# Minibinder mutations at the ClpS interface

The target is the ATP-dependent Clp protease adapter protein ClpS from Micrococcales.

Target sequence: MAQQRTQPTRTAVTGPTAPETTPEGGLGLLERPQEQTPWRVLVWNDPVNLMSYVTWVFRTHFGHSQAQAHRLMLQVHEDGRAVVFTGSREEAERHTAAMHGYGLWATFEKDGE

Starting binder sequence: SPMTLVEWFEILMANEYEMTEELQGMAADVLDRMVASGEPINRQQRFILEEILEALQEALAEEEEDSEEIRYLINQAEKILAR

Backbone model:
Amino acid sequence: MAQQRTQPTRTAVTGPTAPETTPEGGLGLLERPQEQTPWRVLVWNDPVNLMSYVTWVFRTHFGHSQAQAHRLMLQVHEDGRAVVFTGSREEAERHTAAMHGYGLWATFEKDGE
Amino acid sequence: SPMTLVEWFEILMANEYEMTEELQGMAADVLDRMVASGEPINRQQRFILEEILEALQEALAEEEEDSEEIRYLINQAEKILAR
Repeated sequence: MAQQRTQPTRTAVTGPTAPETTPEGGLGLLERPQEQTPWRVLVWNDPVNLMSYVTWVFRTHFGHSQAQAHRLMLQVHEDGRAVVFTGSREEAERHTAAMHGYGLWATFEKDGE
Repeated sequence: SPMTLVEWFEILMANEYEMTEELQGMAADVLDRMVASGEPINRQQRFILEEILEALQEALAEEEEDSEEIRYLINQAEKILAR
């Protein structure tokens, strides 16, 4: 059996096939490139941080609306974690480091298991 | 035991940011200790102090009769933030 795939890479799932001119109707010009398997940033509950501070961090760093930031903060505090960002691996890495700089507990992982 | 900045701020938030005379007195005690200690503040403490400063400045602008204590608290918060 092939060992060429030593790890599950993004190329296997989000390969650069680039079927922008798909036969499904030429709407490829309007399709969003974000349909690839994105990376996600999770913030975990940490009781040392105030709910209002966490909300402020989400608004300030990610540019979320007050309502969205508050909803995400509630997920952190009630569900133990929230997904606060999805995007490229490099972006997720940068955002995770920024969350650590704010004193939040954060990790990143590939979305889609 | 002495009240911490976080504990004081939790009371302020529960009081919907109404800076009562009681809360002003507690704030004076907390801020005075922080000024005297000279210890660095973390990012959350800085956030709290900036929120407090905004609330105090709004109270002052609304012509609160107890403006002398509000000005004192503003001065103490600014000292800590300037570090």

All structures and binding effects here are computed predictions, with no experimental measurement behind them.

## R43F/Q44I

Problem: The starting binder is the first template. In its helix 3, Arg43 rests against target Tyr102, while Gln44 hydrogen-bonds to the backbone of target Val48 and Leu50 and contacts Asn49, Leu50 and Tyr53. Is R43F/Q44I predicted to bind more strongly or more weakly?

Solution: Far more weakly, with no reliable pose predicted. Isoleucine's side chain cannot form glutamine's hydrogen bonds, a likely cost, though R43F may contribute.

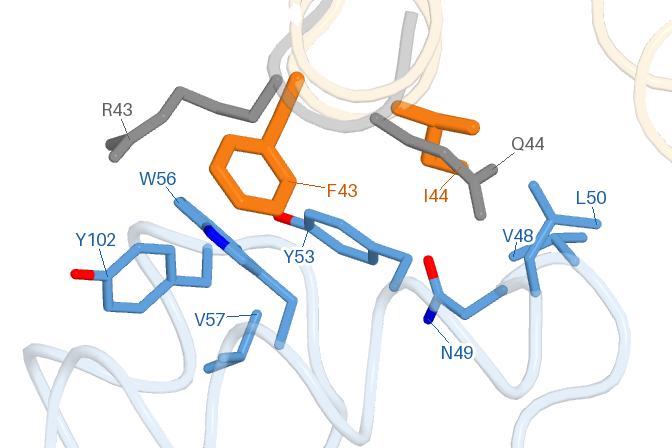
R43F/Q44I on the template's pose, with old side chains gray, new ones orange and target residues, including Leu50, Tyr53 and Tyr102, blue. Only one of the repeated predictions is pictured each time, with dashes for its possible hydrogen bonds; only those that persist from model to model count as bonds in the text.

## Q44V/I48Q

Problem: Binder Gln44 bonds to the target backbone, and Ile48, one helical turn along, touches target Leu50. How does Q44V/I48Q affect the computed favourability of binding?

Solution: It falls steeply, and the binder's placement becomes uncertain. Valine removes a hydrogen-bonding amide and glutamine makes a hydrophobic contact polar, so either could be responsible.

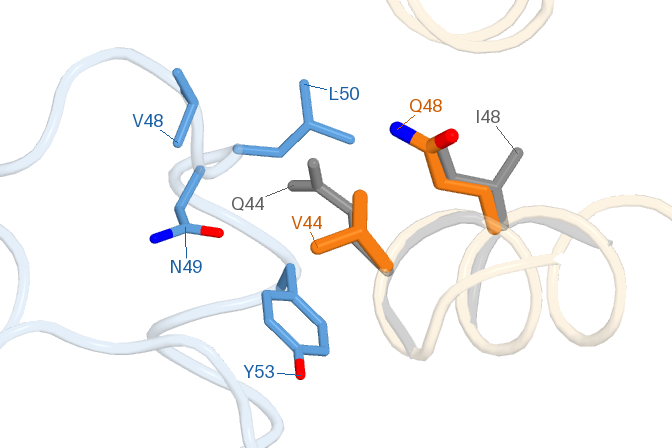
Q44V/I48Q on the template's pose, near target Val48, Asn49, Leu50 and Tyr53.

## I48P

Problem: Binder Ile48 meets target Leu50 from within helix 3. Would I48P be a predicted gain or loss for binding?

Solution: A large loss, leaving no dependable model of the complex. Proline lacks the backbone NH that a helix needs here, so it probably distorts the segment carrying binder Gln44 and Phe47.

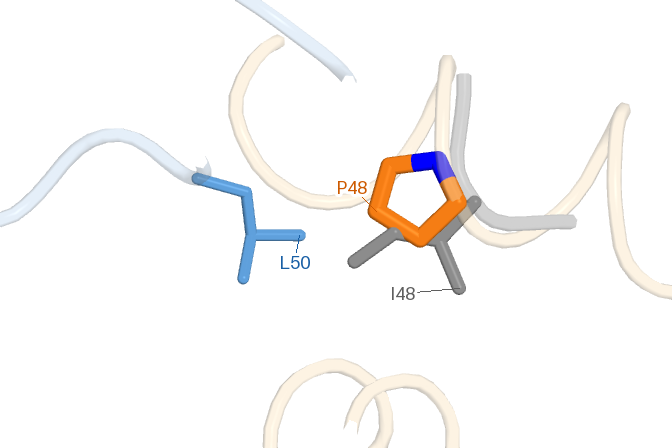
I48P on the template's pose, beside target Leu50.

## L23M/F47Q

Problem: Binder Leu23, in helix 2, has no lasting target contact, while Phe47, in helix 3, lies against target Ser52, Tyr53 and Trp56. Is L23M/F47Q expected to be a poorer binder than the template?

Solution: Yes, far poorer, with an unresolved pose. Lost aromatic packing is a plausible cause, though L23M could also disturb the binder's fold.

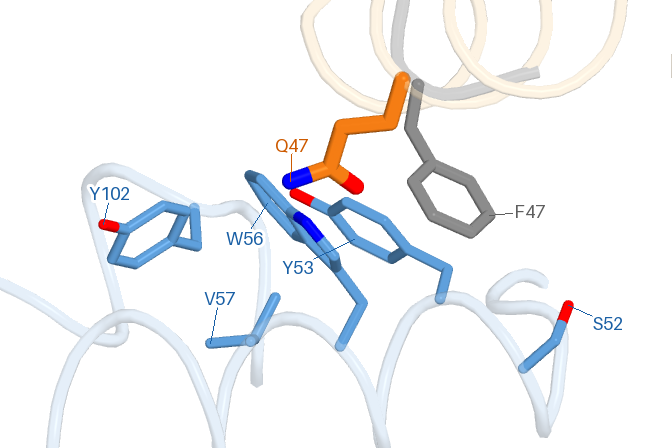
F47Q from L23M/F47Q on the template's pose, near target Ser52, Tyr53 and Trp56.

## E10I/F47H

Problem: Binder Glu10, in helix 1, touches target Leu50, and binder Phe47 meets the target helix bearing Tyr53 and Trp56. Is E10I/F47H a stronger or weaker binder in the model?

Solution: Much weaker, and its contacts cannot be assigned. Histidine keeps a ring but is smaller and more polar, which may suit this patch badly. E10I's share is unknown.

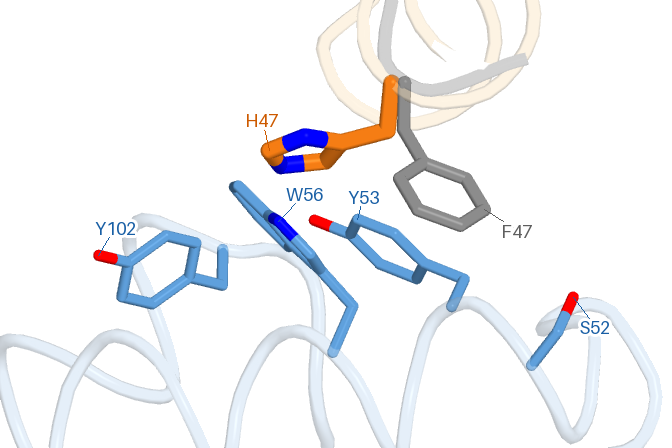
F47H on the template's pose, facing target Ser52, Tyr53, Trp56 and Tyr102.

## Q44M/F47N

Problem: Binder Gln44 and Phe47 both touch target Tyr53, and the glutamine also bonds to the neighbouring target loop. What does Q44M/F47N do to the predicted favourability of binding?

Solution: It drops sharply, and no clear docking emerges. Methionine has glutamine's reach without its amide, and asparagine lacks phenylalanine's broad face, so both contacts may suffer.

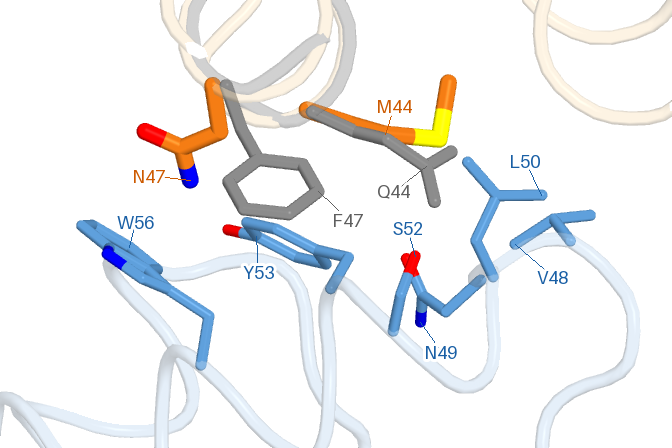
Q44M/F47N on the template's pose, with target Val48, Leu50, Tyr53 and Trp56.

## M13N/F47I

Problem: Binder Met13, in helix 1, grazes target Leu50 and Ser52, while binder Phe47 covers target Ser52, Tyr53 and Trp56. Is M13N/F47I a gain or a loss for modelled binding?

Solution: A heavy loss, without a trustworthy pose. Isoleucine is hydrophobic but may fit less well than a flat ring, although M13N clouds that inference.

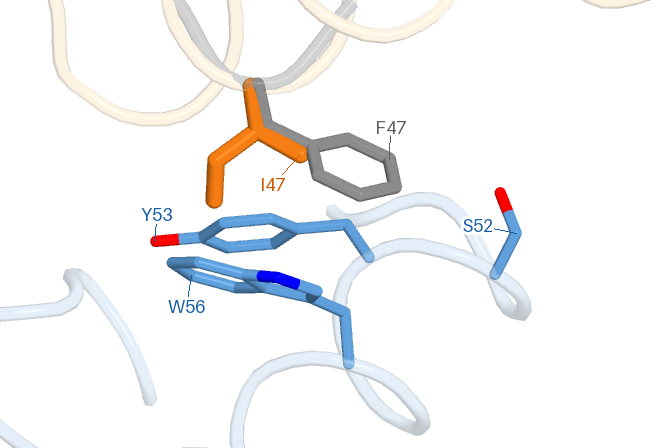
F47I on the template's pose, against target Ser52, Tyr53 and Trp56.

## F47Q

Problem: F47Q alone replaces the binder ring that contacts target Ser52, Tyr53 and Trp56. Is this variant predicted to be a poorer binder?

Solution: Yes, poorer, and its pose is uncertain. This isolates a cost at position 47, probably lost aromatic packing. L23M/F47Q falls further, suggesting that L23M adds its own penalty there.

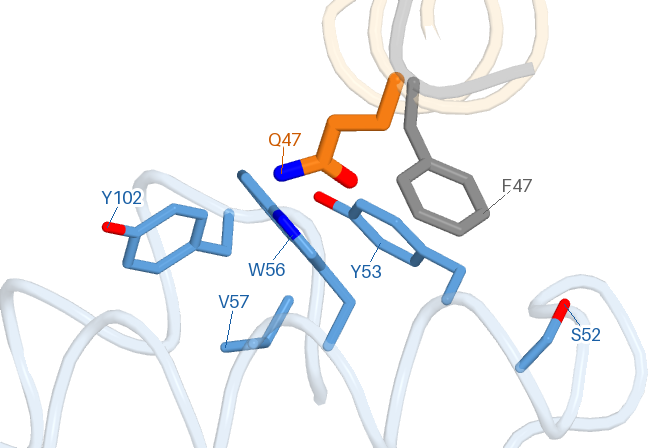
F47Q on the template's pose, near target Ser52, Tyr53, Trp56 and Val57.

## R43P

Problem: Binder Arg43 touches target Tyr102 from the beginning of helix 3. Is R43P expected to bind more strongly or more weakly than the template?

Solution: Far more strongly in the prediction, and it becomes the template. Pro43 keeps the contact with target Tyr102. Proline is well tolerated at a helix's start, where it may steady the backbone while offering a compact nonpolar surface to the tyrosine ring.

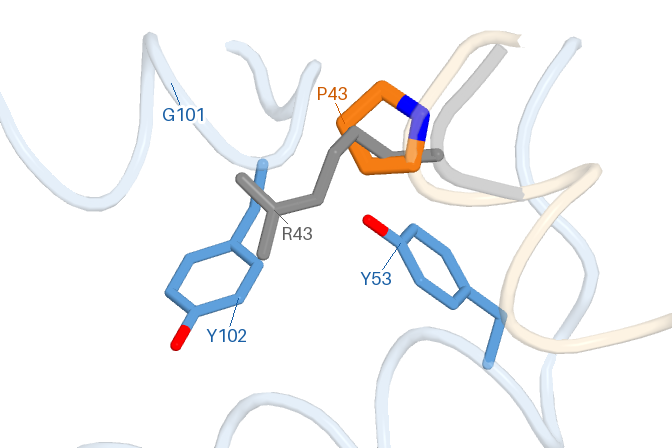
R43P beside target Tyr53, Gly101 and Tyr102.

## F47I/I48K

Problem: Binder Phe47 meets target Tyr53 and Trp56, and binder Ile48 meets target Leu50. How is the computed favourability of binding affected by F47I/I48K?

Solution: It goes down greatly, with no settled binding position. Removing the ring, placing a charge beside target Leu50, or both could explain this.

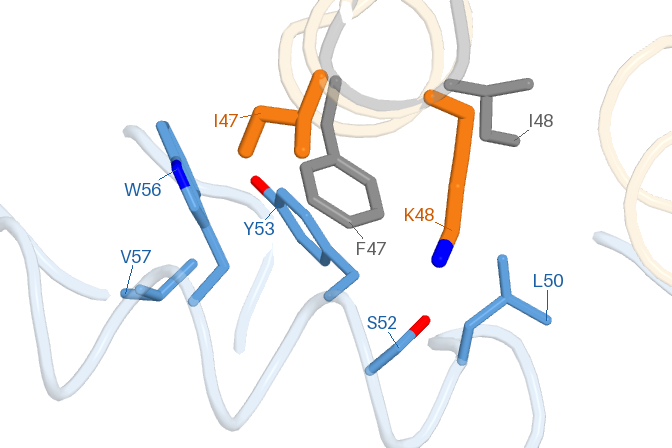
F47I/I48K on the template's pose, near target Leu50, Tyr53 and Trp56.

## E10F/P43N

Problem: Binder Glu10 contacts target Leu50, and binder Pro43 contacts target Tyr102. Would E10F/P43N be a predicted gain or loss for binding?

Solution: A large loss, and the new contacts are undetermined. Asparagine gives up proline's rigidity and nonpolar ring, while phenylalanine may be too bulky at position 10. Their effects cannot be separated.

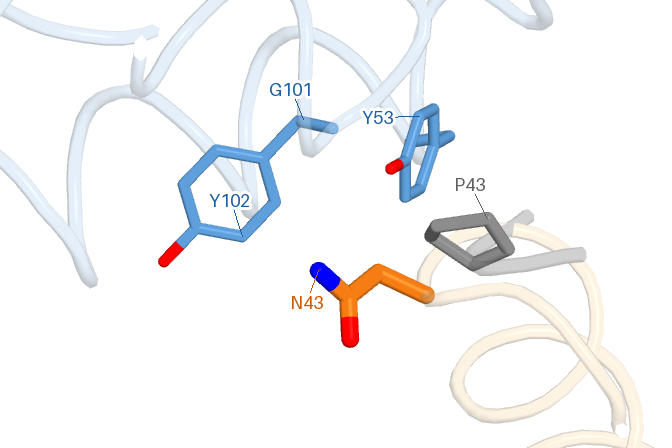
P43N with target Tyr53, Gly101 and Tyr102.

## E10W

Problem: E10W changes only binder Glu10, which leans on target Leu50. Is the variant a poorer binder in the model?

Solution: Yes, far poorer. Trp10 still touches target Leu50, so the contacts do not explain the result. Together with the isoleucine and phenylalanine variants, it hints that glutamate's charge or polarity is useful here.

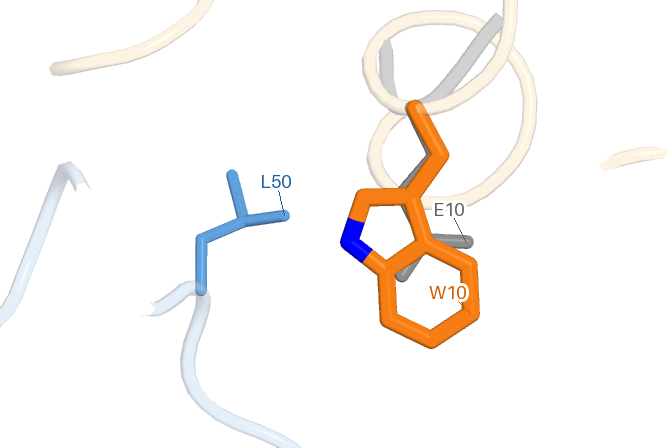
E10W beside target Leu50, with the template laid onto the variant's pose.

## M13E/E16G

Problem: Binder Met13 only brushes target Leu50 and Ser52, and Glu16, in a binder loop, has no persistent target contact. Is M13E/E16G predicted to be a stronger or weaker binder?

Solution: Stronger, and both mutations join Pro43 in the template. Glu13 hydrogen-bonds to target Ser52, plausibly turning a marginal contact into a specific one. Gly16 makes no regular contact but might ease the loop's turn, so neither mutation earns sole credit.

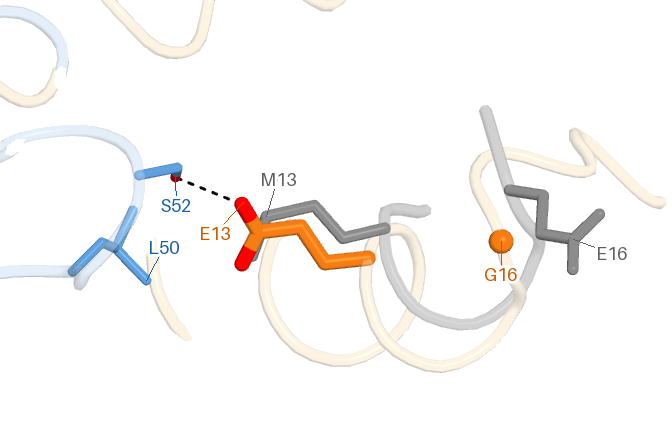
M13E/E16G with target Leu50 and Ser52.

## E10V/F47Q

Problem: Binder Glu10 sits against target Leu50, and binder Phe47 against target Ser52, Tyr53 and Trp56. How does predicted binding favourability respond to E10V/F47Q?

Solution: It falls a long way, and the model cannot place the binder reliably. F47Q is harmful alone in an earlier template and probably remains so, while valine may add to the cost.

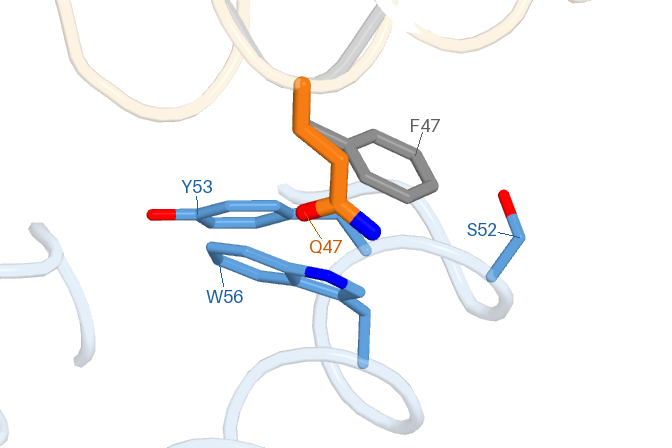
F47Q from E10V/F47Q on the template's pose, facing target Ser52, Tyr53 and Trp56.

## I48V/I52T

Problem: In binder helix 3, Ile48 touches target Leu50, while Ile52 makes no sustained target contact. Is I48V/I52T a gain or a loss for computed binding?

Solution: A gain, and both mutations enter the template. Binder Val48 only skims target Leu50, and Thr52 gains no stable contact, so the interface offers no clear explanation. Either smaller side chain might help the binder's helices settle together.

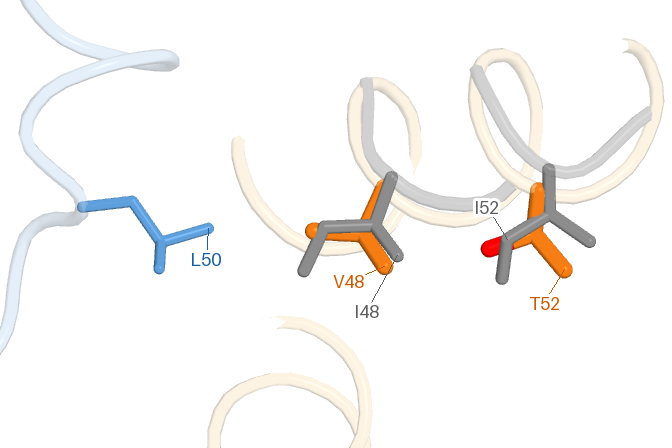
Binder mutations I48V/I52T with target Leu50.

## P43I/Q44I

Problem: Binder Pro43 rests on target Tyr102. Binder Gln44 bonds to the backbone of target Val48 and Leu50 and touches Tyr53. Is P43I/Q44I expected to be a poorer binder?

Solution: Yes, much poorer, with no credible pose. As in the other Gln44 replacements, lost hydrogen bonds are a likely factor, here perhaps compounded by losing proline.

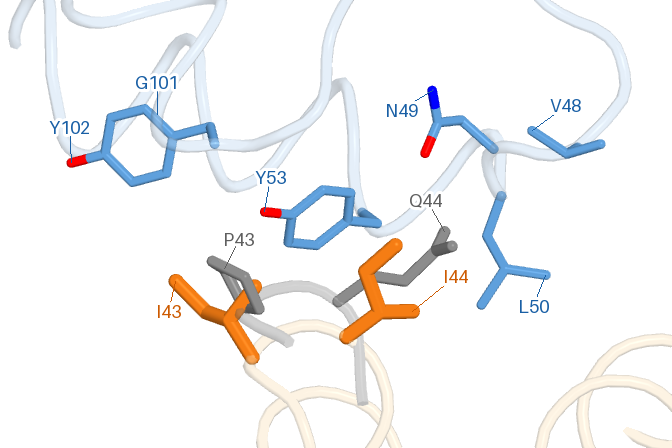
P43I/Q44I near target Val48, Leu50, Tyr53 and Tyr102.

## F47A

Problem: F47A swaps the binder side chain lying across target Ser52, Tyr53 and Trp56 for a methyl group. Is predicted binding stronger or weaker?

Solution: Far weaker, and the docking is uncertain. This single mutation shows how much the modelled interface depends on Phe47, presumably because alanine cannot cover the target's aromatic surface.

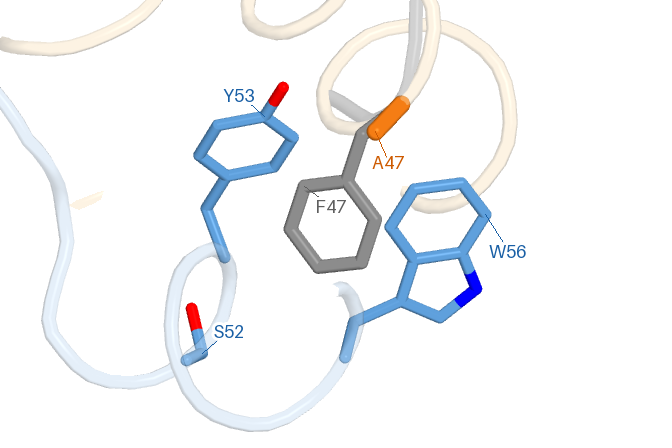
F47A on the template's pose, beside target Ser52, Tyr53 and Trp56.

## F9I/F47V

Problem: Binder Phe9, in helix 1, contacts target Leu50, while binder Phe47 contacts target Ser52, Tyr53 and Trp56. How does F9I/F47V affect the modelled favourability of binding?

Solution: It declines steeply, leaving the pose ill defined. Valine is probably too short to replace the ring at position 47. F9I may also loosen packing, but its effect is not isolated.

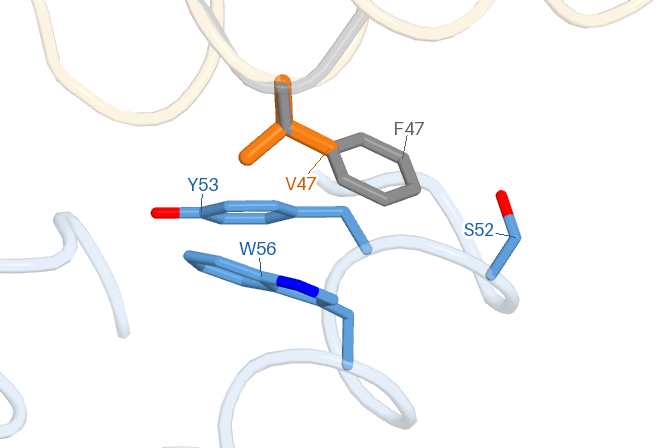
F47V on the template's pose, near target Ser52, Tyr53 and Trp56.

## What ClpS wants from a binder

The best design carries M13E/E16G/R43P/I48V/I52T and is predicted to bind far better than the start, with a confidently modelled interface.

Final binder sequence: SPMTLVEWFEILEANGYEMTEELQGMAADVLDRMVASGEPINPQQRFVLEETLEALQEALAEEEEDSEEIRYLINQAEKILAR

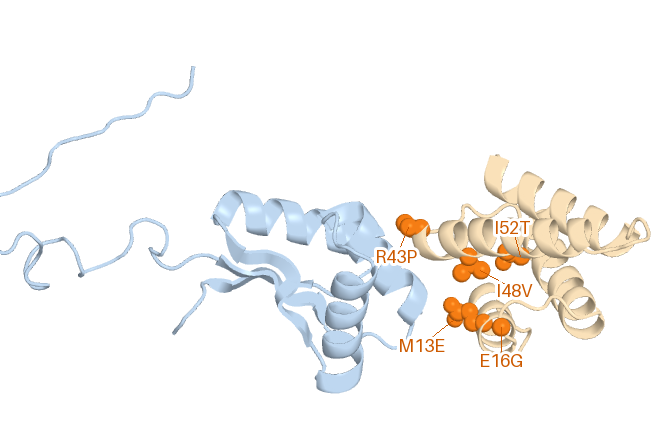
The final complex, with the target pale blue, the binder pale orange and side chains that differ from the start as orange spheres.

On binder helix 3, the predictions favour proline at 43 against target Tyr102, glutamine at 44 bonding to the backbone of target Val48 and Leu50, and phenylalanine at 47 across target Ser52, Tyr53 and Trp56. Single mutations support Pro43 and Phe47, whereas the case for Gln44 rests on its contacts and on paired mutations.

On binder helix 1, Val6, Phe9 and Glu10 gather around target Leu50, and Glu13 offers target Ser52 a hydrogen-bond acceptor. The evidence favours binder Glu13 and Gly16 as a pair, and likewise binder Val48 and Thr52.

The predictions argue against smaller or more polar residues at binder position 47, nonpolar replacements at 44, proline at 48 and tryptophan at 10. Paired mutations also cast doubt on glutamine or lysine at 48 and on other hydrophobic residues at 10.